# Shaping a nanobody against a DUF721 protein

The target is a DUF721 domain-containing protein from a Bacteroidota bacterium, and the sequence used here may cover only one domain of it.

Target sequence: MKKGNQKTLGDAIEEYLKAFRLDGKLAETRAISSWEKLMGPAISKHTKSIYIKNKTLYISFDSAVLRKELSFAKDKIKSMLNKEAGIEVITEVFLS

The site is largely helical, formed by a stretch from K37 to I43 and another from V65 to M80. The binder is a 112-residue nanobody, numbered sequentially along its chain rather than by an antibody convention.

Starting nanobody: EVQLVESGGGLVQAGGSLRLSCVASGIDRLSDFMAWYRQPPGNERDWVATILTALTLYADSVKGRFTVSRDNAKNTLYLQMNSLEPEDTATYYCWDLLSKIWGQGTLVTVSS

Here is the predicted structure of the unmutated complex.
């Protein structure tokens, strides 16, 4: 039985799962934090909330006209944000 | 490759008008989502206006004085600037919002 300076198999698995979870959350954060840079201050100012849950990007706007305009660009929004994340963090976009 | 080229800048007296043009090349048509930005001397680039398919948004400082329009047959975006003030002095850039492409800029100087 190894002690002291070595990790059990269970410890190694848990550390891997934590790192994987943190890497995904960091990628999501990179995507969301790039929103204003990517879309500009006009769209960012009209954005009430933006978050990712279960690989779905949720964005709410305070303008129904803006929401409708951006509905034509969902695929481009997804592509740009995934590129900023470095991995695929978004598979669907929901605008409200 | 898509390129954006601005033109129409120059020296103008306060109260005057200028029309800037932004010509897109390397694409069949101008992007639906375009913007104008400006960079005053020694300052950061500021947002001026954004044009979408049916909606145009303006910075408060230019609202009522500046008008964005497009001519899709010429792949050209326009910025009509009226009632110019010395504070409007800047290098003006057009920007393709979705492809993230900038033009090279055109200098506008407004003298008092």
């Amino acid at each position: 039985m190894k002690k002291g300076n070595q990790k059990t198999l269970g410890d190694a698995i848990e550390e891997y799962l934590k790192a994987f979870r943190l890497d995904g959350k960091l990628a999501e954060t990179r995507a969301i934090s790039s929103w204003e840079k990517l879309m500009g201050p006009a769209i960012s100012k009209h954005t009430k909330s933006i978050y990712i849950k279960n690989k779905t990007l949720y964005i709410s706007f305070d303008s129904a006209v803006l929401r409708k305009e951006l509905s034509f660009a969902k695929d481009k929004i997804k592509s740009m944000l995934n590129k900023e994340a470095g991995i695929e963090v978004i598979t669907e976009v929901f605008l409200s | 490759e898509v390129q954006l080229v601005e033109s129409g800048g120059g020296l103008v007296q306060a109260g005057g008008s200028l029309r800037l043009s932004c010509v897109a090349s390397g694409i069949d048509r101008l992007s639906d989502f375009m913007a104008w930005y400006r960079q005053p001397p020694g300052n950061e680039r500021d947002w001026v206006a954004t044009i979408l398919t049916a909606l145009t948004l303006y910075a408060d400082s230019v609202k009522g004085r500046f008008t964005v329009s497009r001519d899709n047959a010429k792949n050209t975006l326009y910025l009509q600037m009226n009632s110019l003030e010395p504070e409007d002095t800047a290098t003006y850039y057009c920007w393709d919002l979705l492809s993230k492409i900038w033009g090279q800029g055109t200098l506008v100087t407004v003298s008092s």

All structures and outcomes here are computed, not measured, with effects on binding inferred from how the modelled interfaces score. Each candidate is built from, and compared with, the best design so far, called the parent.

## 1. L55→Y

L55→Y, in CDR2, is predicted to be harmful. The leucine lies against the target's V65 and L66, and its backbone donates a hydrogen bond to the target's E69. With tyrosine, no reliable complex emerges. The long, rigid ring may fit poorly where a smaller aliphatic group sits, and the parent keeps L55.

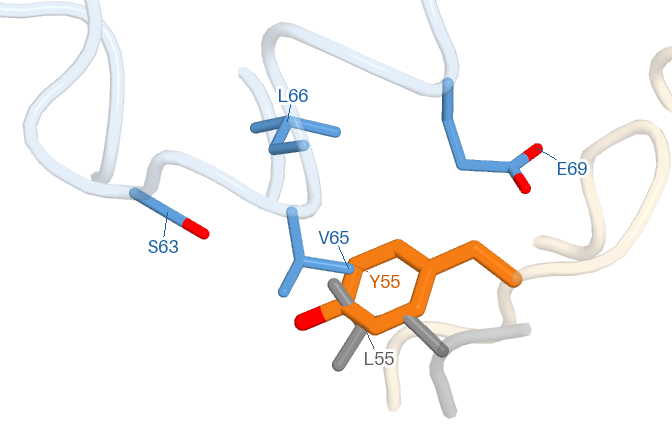
L55→Y near target residues V65, L66 and E69, with the old side chain gray, the new one orange and the target's residues blue. Only one of the repeated predictions is pictured each time, with dashes for its possible hydrogen bonds; the discussion ignores those that don't recur across predictions.

## 2. L98→D

Placing L98→D in CDR3 gives a candidate that scores below the parent. Leucine rests against the target's K76, so an acid might seem a natural partner, yet the model cannot place this variant with confidence. Much of a lysine side chain is hydrocarbon, and that may be what the leucine uses. The substitution is dropped.

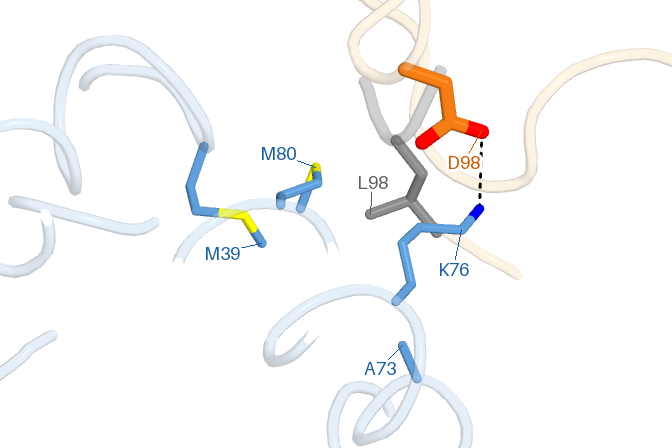
L98→D with the target's M39, A73, K76 and M80.

## 3. L98→A

L98→A, at the same CDR3 position, is predicted to be harmful. The contact with the target's K76 gives way to an uncertain binding mode. Alanine adds no charge, so losing nonpolar bulk seems enough to hurt here. Leucine stays.

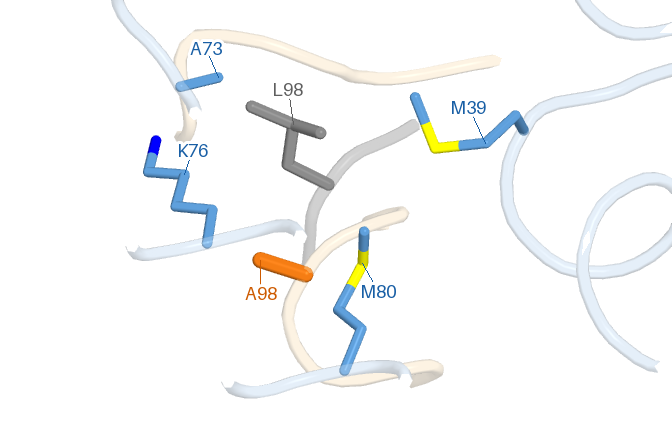
L98→A beside target residues M39, A73, K76 and M80.

## 4. L98→F

With L98→F, the candidate scores above the parent. Where leucine meets only the target's K76, phenylalanine also reaches its M39, A73, I77 and M80. These residues form a mostly hydrophobic patch spanning both stretches of the site, and the broad ring probably covers it more completely. This candidate becomes the parent.

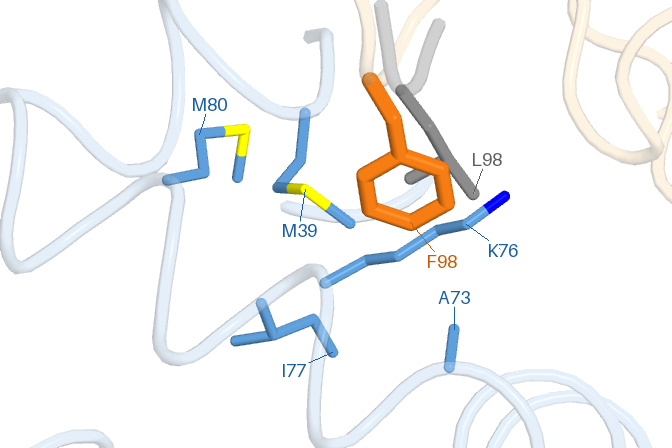
L98→F among the target's M39, A73, K76, I77 and M80.

## 5. A54→Y + L55→V

The CDR2 pair A54→Y + L55→V is predicted to be harmless, scoring about level with the parent. Both positions keep their backbone hydrogen bonds to the target's E69, and both new side chains lean on that glutamate. Valine holds on to the target's V65 but loses L66. Gains and losses may cancel, although the two effects cannot be separated. Neither substitution is kept.

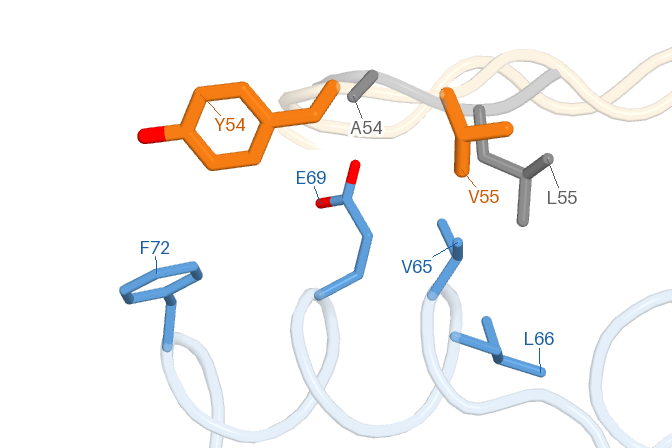
A54→Y + L55→V with target residues V65, L66, E69 and F72.

## 6. F98→V

F98→V, in CDR3, scores far below the parent. The ring's contacts with the target's M39, A73, K76, I77 and M80 are replaced by no dependable arrangement. Valine is hydrophobic but short, which suggests that this patch needs reach as well as a nonpolar surface. F98 remains.

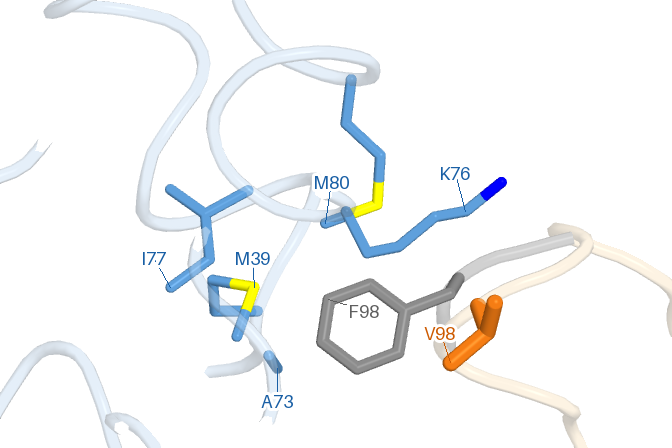
F98→V against the target's M39, A73, K76, I77 and M80.

## 7. F98→Q

The substitution F98→Q is predicted to be very harmful. The binder's position again becomes uncertain once the ring leaves the patch around the target's M39 and I77. Glutamine is longer than valine, but its amide is presumably costly to bury among nonpolar groups. The parent is unchanged.

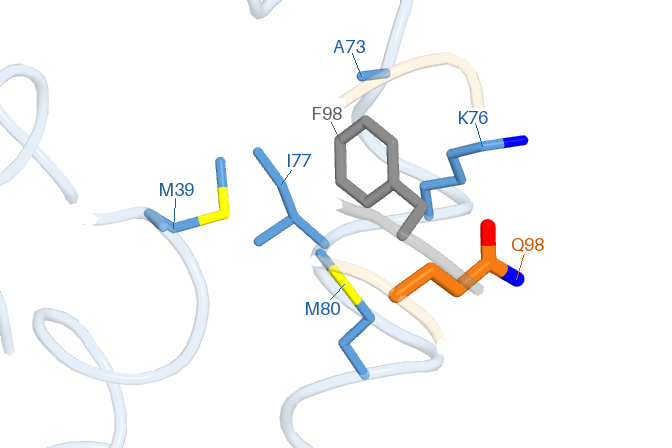
F98→Q shown with target residues M39, A73, K76, I77 and M80.

## 8. L97→M

Next door in CDR3, L97→M scores about the same as the parent. Methionine preserves leucine's contact with the target's M39 and extends to its I43. Either hydrophobic side chain appears to serve, and the extra reach brings no evident benefit. L97 is retained.

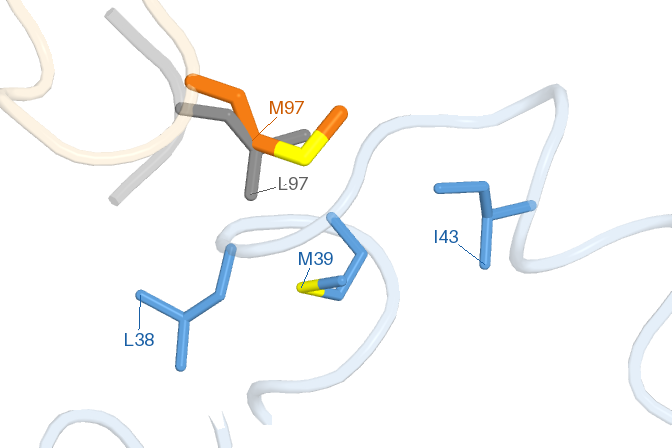
L97→M near the target's L38, M39 and I43.

## 9. F33→W

In CDR1, F33→W is predicted to be harmless. Phenylalanine sits on the target's L70 and A73, and the larger indole adds its M39, I43 and E69. The contacts do not explain why this wider footprint earns nothing. The parent keeps F33.

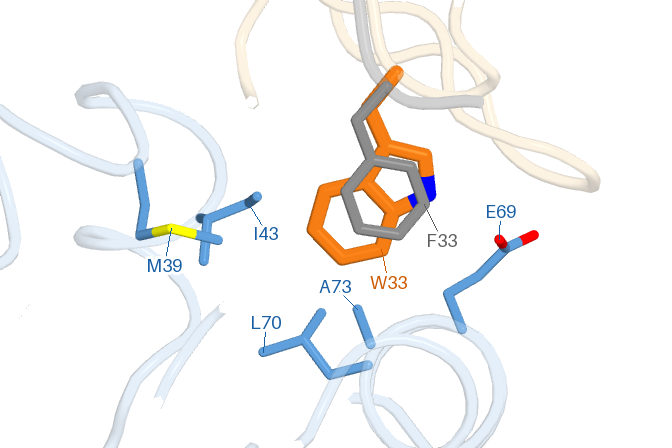
F33→W with target residues M39, I43, E69, L70 and A73.

## 10. A54→H

A54→H, in CDR2, leaves the candidate scoring level with the parent. Histidine keeps alanine's backbone hydrogen bond to the target's E69, adds another through its side chain and presses against the glutamate. Meanwhile, the binder's L55 loses its own backbone bond to E69. One bond may simply be traded for another, and the substitution is not carried forward.

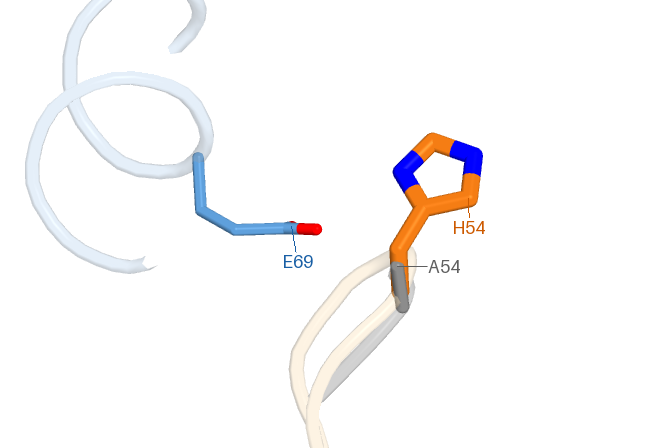
A54→H beside the target's E69.

## 11. W95→Y

At the base of CDR3, W95→Y is predicted to be harmless. Tryptophan rests on the target's L38, whereas tyrosine only grazes its K37 and L38. Since loosening this contact costs so little, it is probably a secondary one. W95 stays.

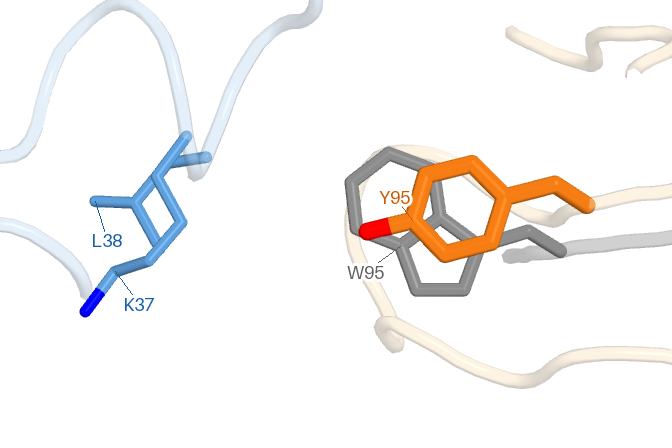
W95→Y next to target residues K37 and L38.

## 12. L52→E

The CDR2 substitution L52→E scores far below the parent. Leucine lies against the target's E69, and with glutamate in its place the model finds no convincing complex. Two carboxylates this close would be expected to repel, and the new charge might also disturb the loop's hydrogen bonds to E69. The parent keeps L52.

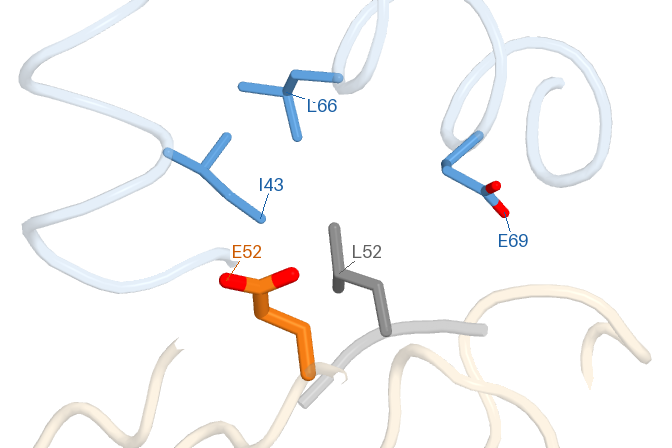
L52→E with the target's I43, L66 and E69.

## 13. F33→V

F33→V, in CDR1, is predicted to be harmless. Valine gives up the ring's contacts with the target's L70 and A73 and just brushes its I43. Neither enlarging nor shrinking this side chain has mattered much, so nonpolar bulk alone does not seem decisive here. The substitution is set aside.

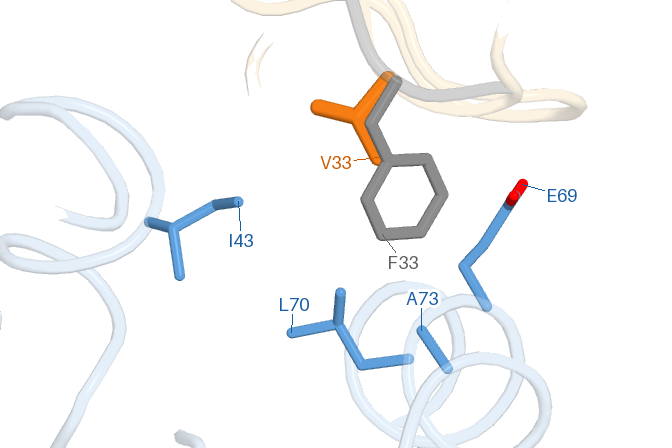
F33→V near target residues I43, E69, L70 and A73.

## 14. K100→Q

With K100→Q in CDR3, the candidate scores far above the parent. Lysine touches the target's L38 and M80. Glutamine lets go of M80, stays on L38 and forms a hydrogen bond to that residue's backbone. Elsewhere, the binder's F33 gains contact with the target's E69.

A neutral amide can satisfy a backbone group without bringing charge onto a hydrophobic surface, which plausibly explains the gain. Removing a positive charge near the target's K37 may also help. This is the new parent.

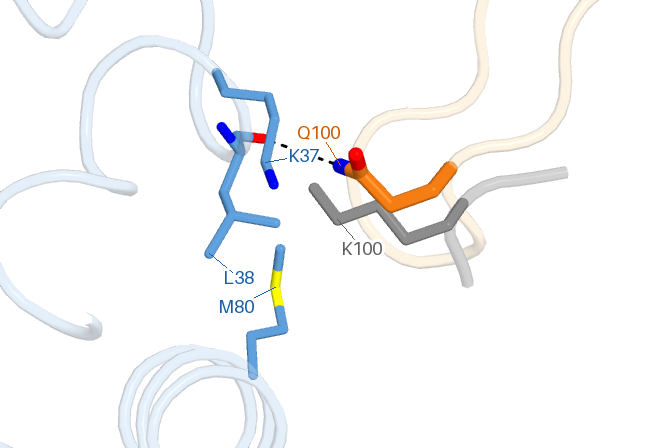
K100→Q with the target's K37, L38 and M80.

## 15. F33→Y + T50→V

Together, F33→Y + T50→V, in CDR1 and CDR2 respectively, are predicted to be helpful. In this parent, F33 lies on the target's E69 and L70. Tyrosine instead meets its A73 and hydrogen-bonds to the backbone of E69. Threonine only skims the target's A42, and valine is similarly light on A42 and I43.

Other contacts shift too. The binder's F98 picks up the target's M39 and I77 again, while the binder's L55 and L57 lose the target's L66 and A42, respectively. The new hydrogen bond could contribute, as could the less polar valine, but neither substitution is tested alone. Both enter the parent.

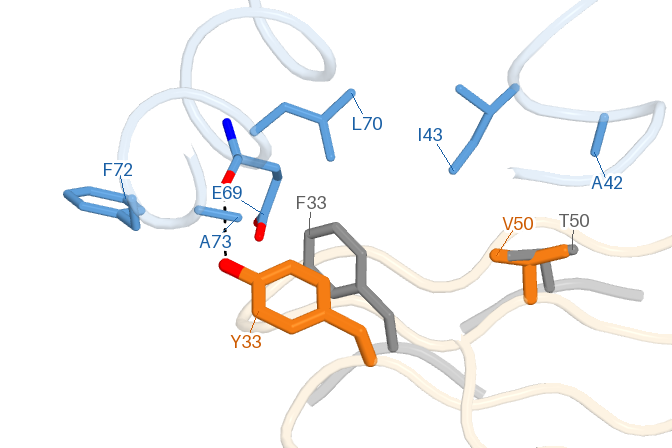
F33→Y + T50→V among target residues A42, I43, E69, L70, F72 and A73.

## 16. T53→P

T53→P, in CDR2, scores above the parent. Threonine hydrogen-bonds to the target's E69 through both backbone and side chain. Proline can do neither and simply rests against it, while the binder's Y33 gains contact with the target's L70. The lost bonds make the result hard to explain from contacts alone, though proline may stiffen the loop in a suitable shape. The substitution is kept.

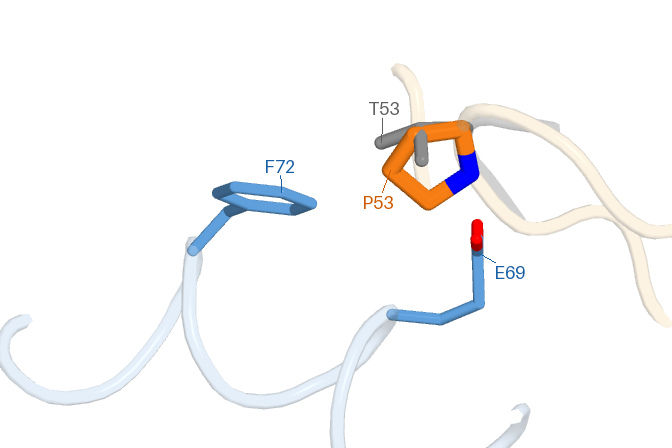
T53→P beside the target's E69 and F72.

## The resulting design

Candidate 16 is the best overall, carrying F33→Y + T50→V + T53→P + L98→F + K100→Q. It scores far above the starting nanobody, and its interface is predicted with confidence.

Final nanobody: EVQLVESGGGLVQAGGSLRLSCVASGIDRLSDYMAWYRQPPGNERDWVAVILPALTLYADSVKGRFTVSRDNAKNTLYLQMNSLEPEDTATYYCWDLFSQIWGQGTLVTVSS

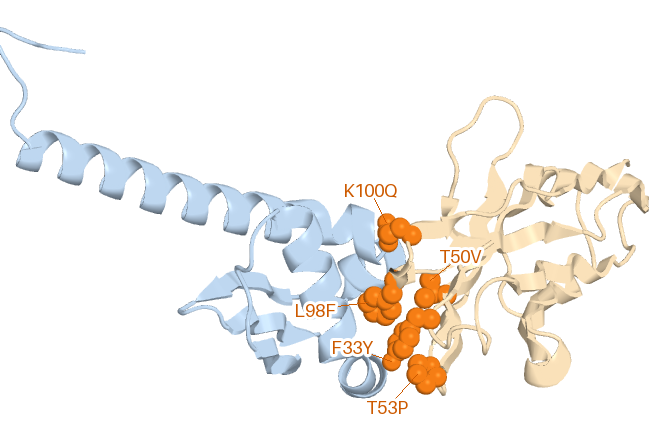
The whole final complex, with the target pale blue, the binder pale orange and side chains that differ from the start as orange spheres.

## What this target wants from a binder

The predictions favor a large hydrophobic side chain at binder position 98, covering the target's M39, A73, K76, I77 and M80. Phenylalanine does best of those tried, while small, polar or acidic replacements do poorly. At binder position 100, they strongly favor glutamine over lysine, with the amide bonded to the backbone of the target's L38.

The target's E69 is the other focus. The favored binder surrounds it with nonpolar L52, P53 and L55, offers a backbone hydrogen bond from A54, and reaches its backbone with Y33, a residue supported only in combination with V50. An acid at binder position 52 and tyrosine at 55 are best avoided.

The binder's framework Y37 and W47 cover the target around P41, though neither is varied here. Binder positions 33, 54, 95 and 97 tolerate some change, and extra contacts there do not by themselves improve predicted binding.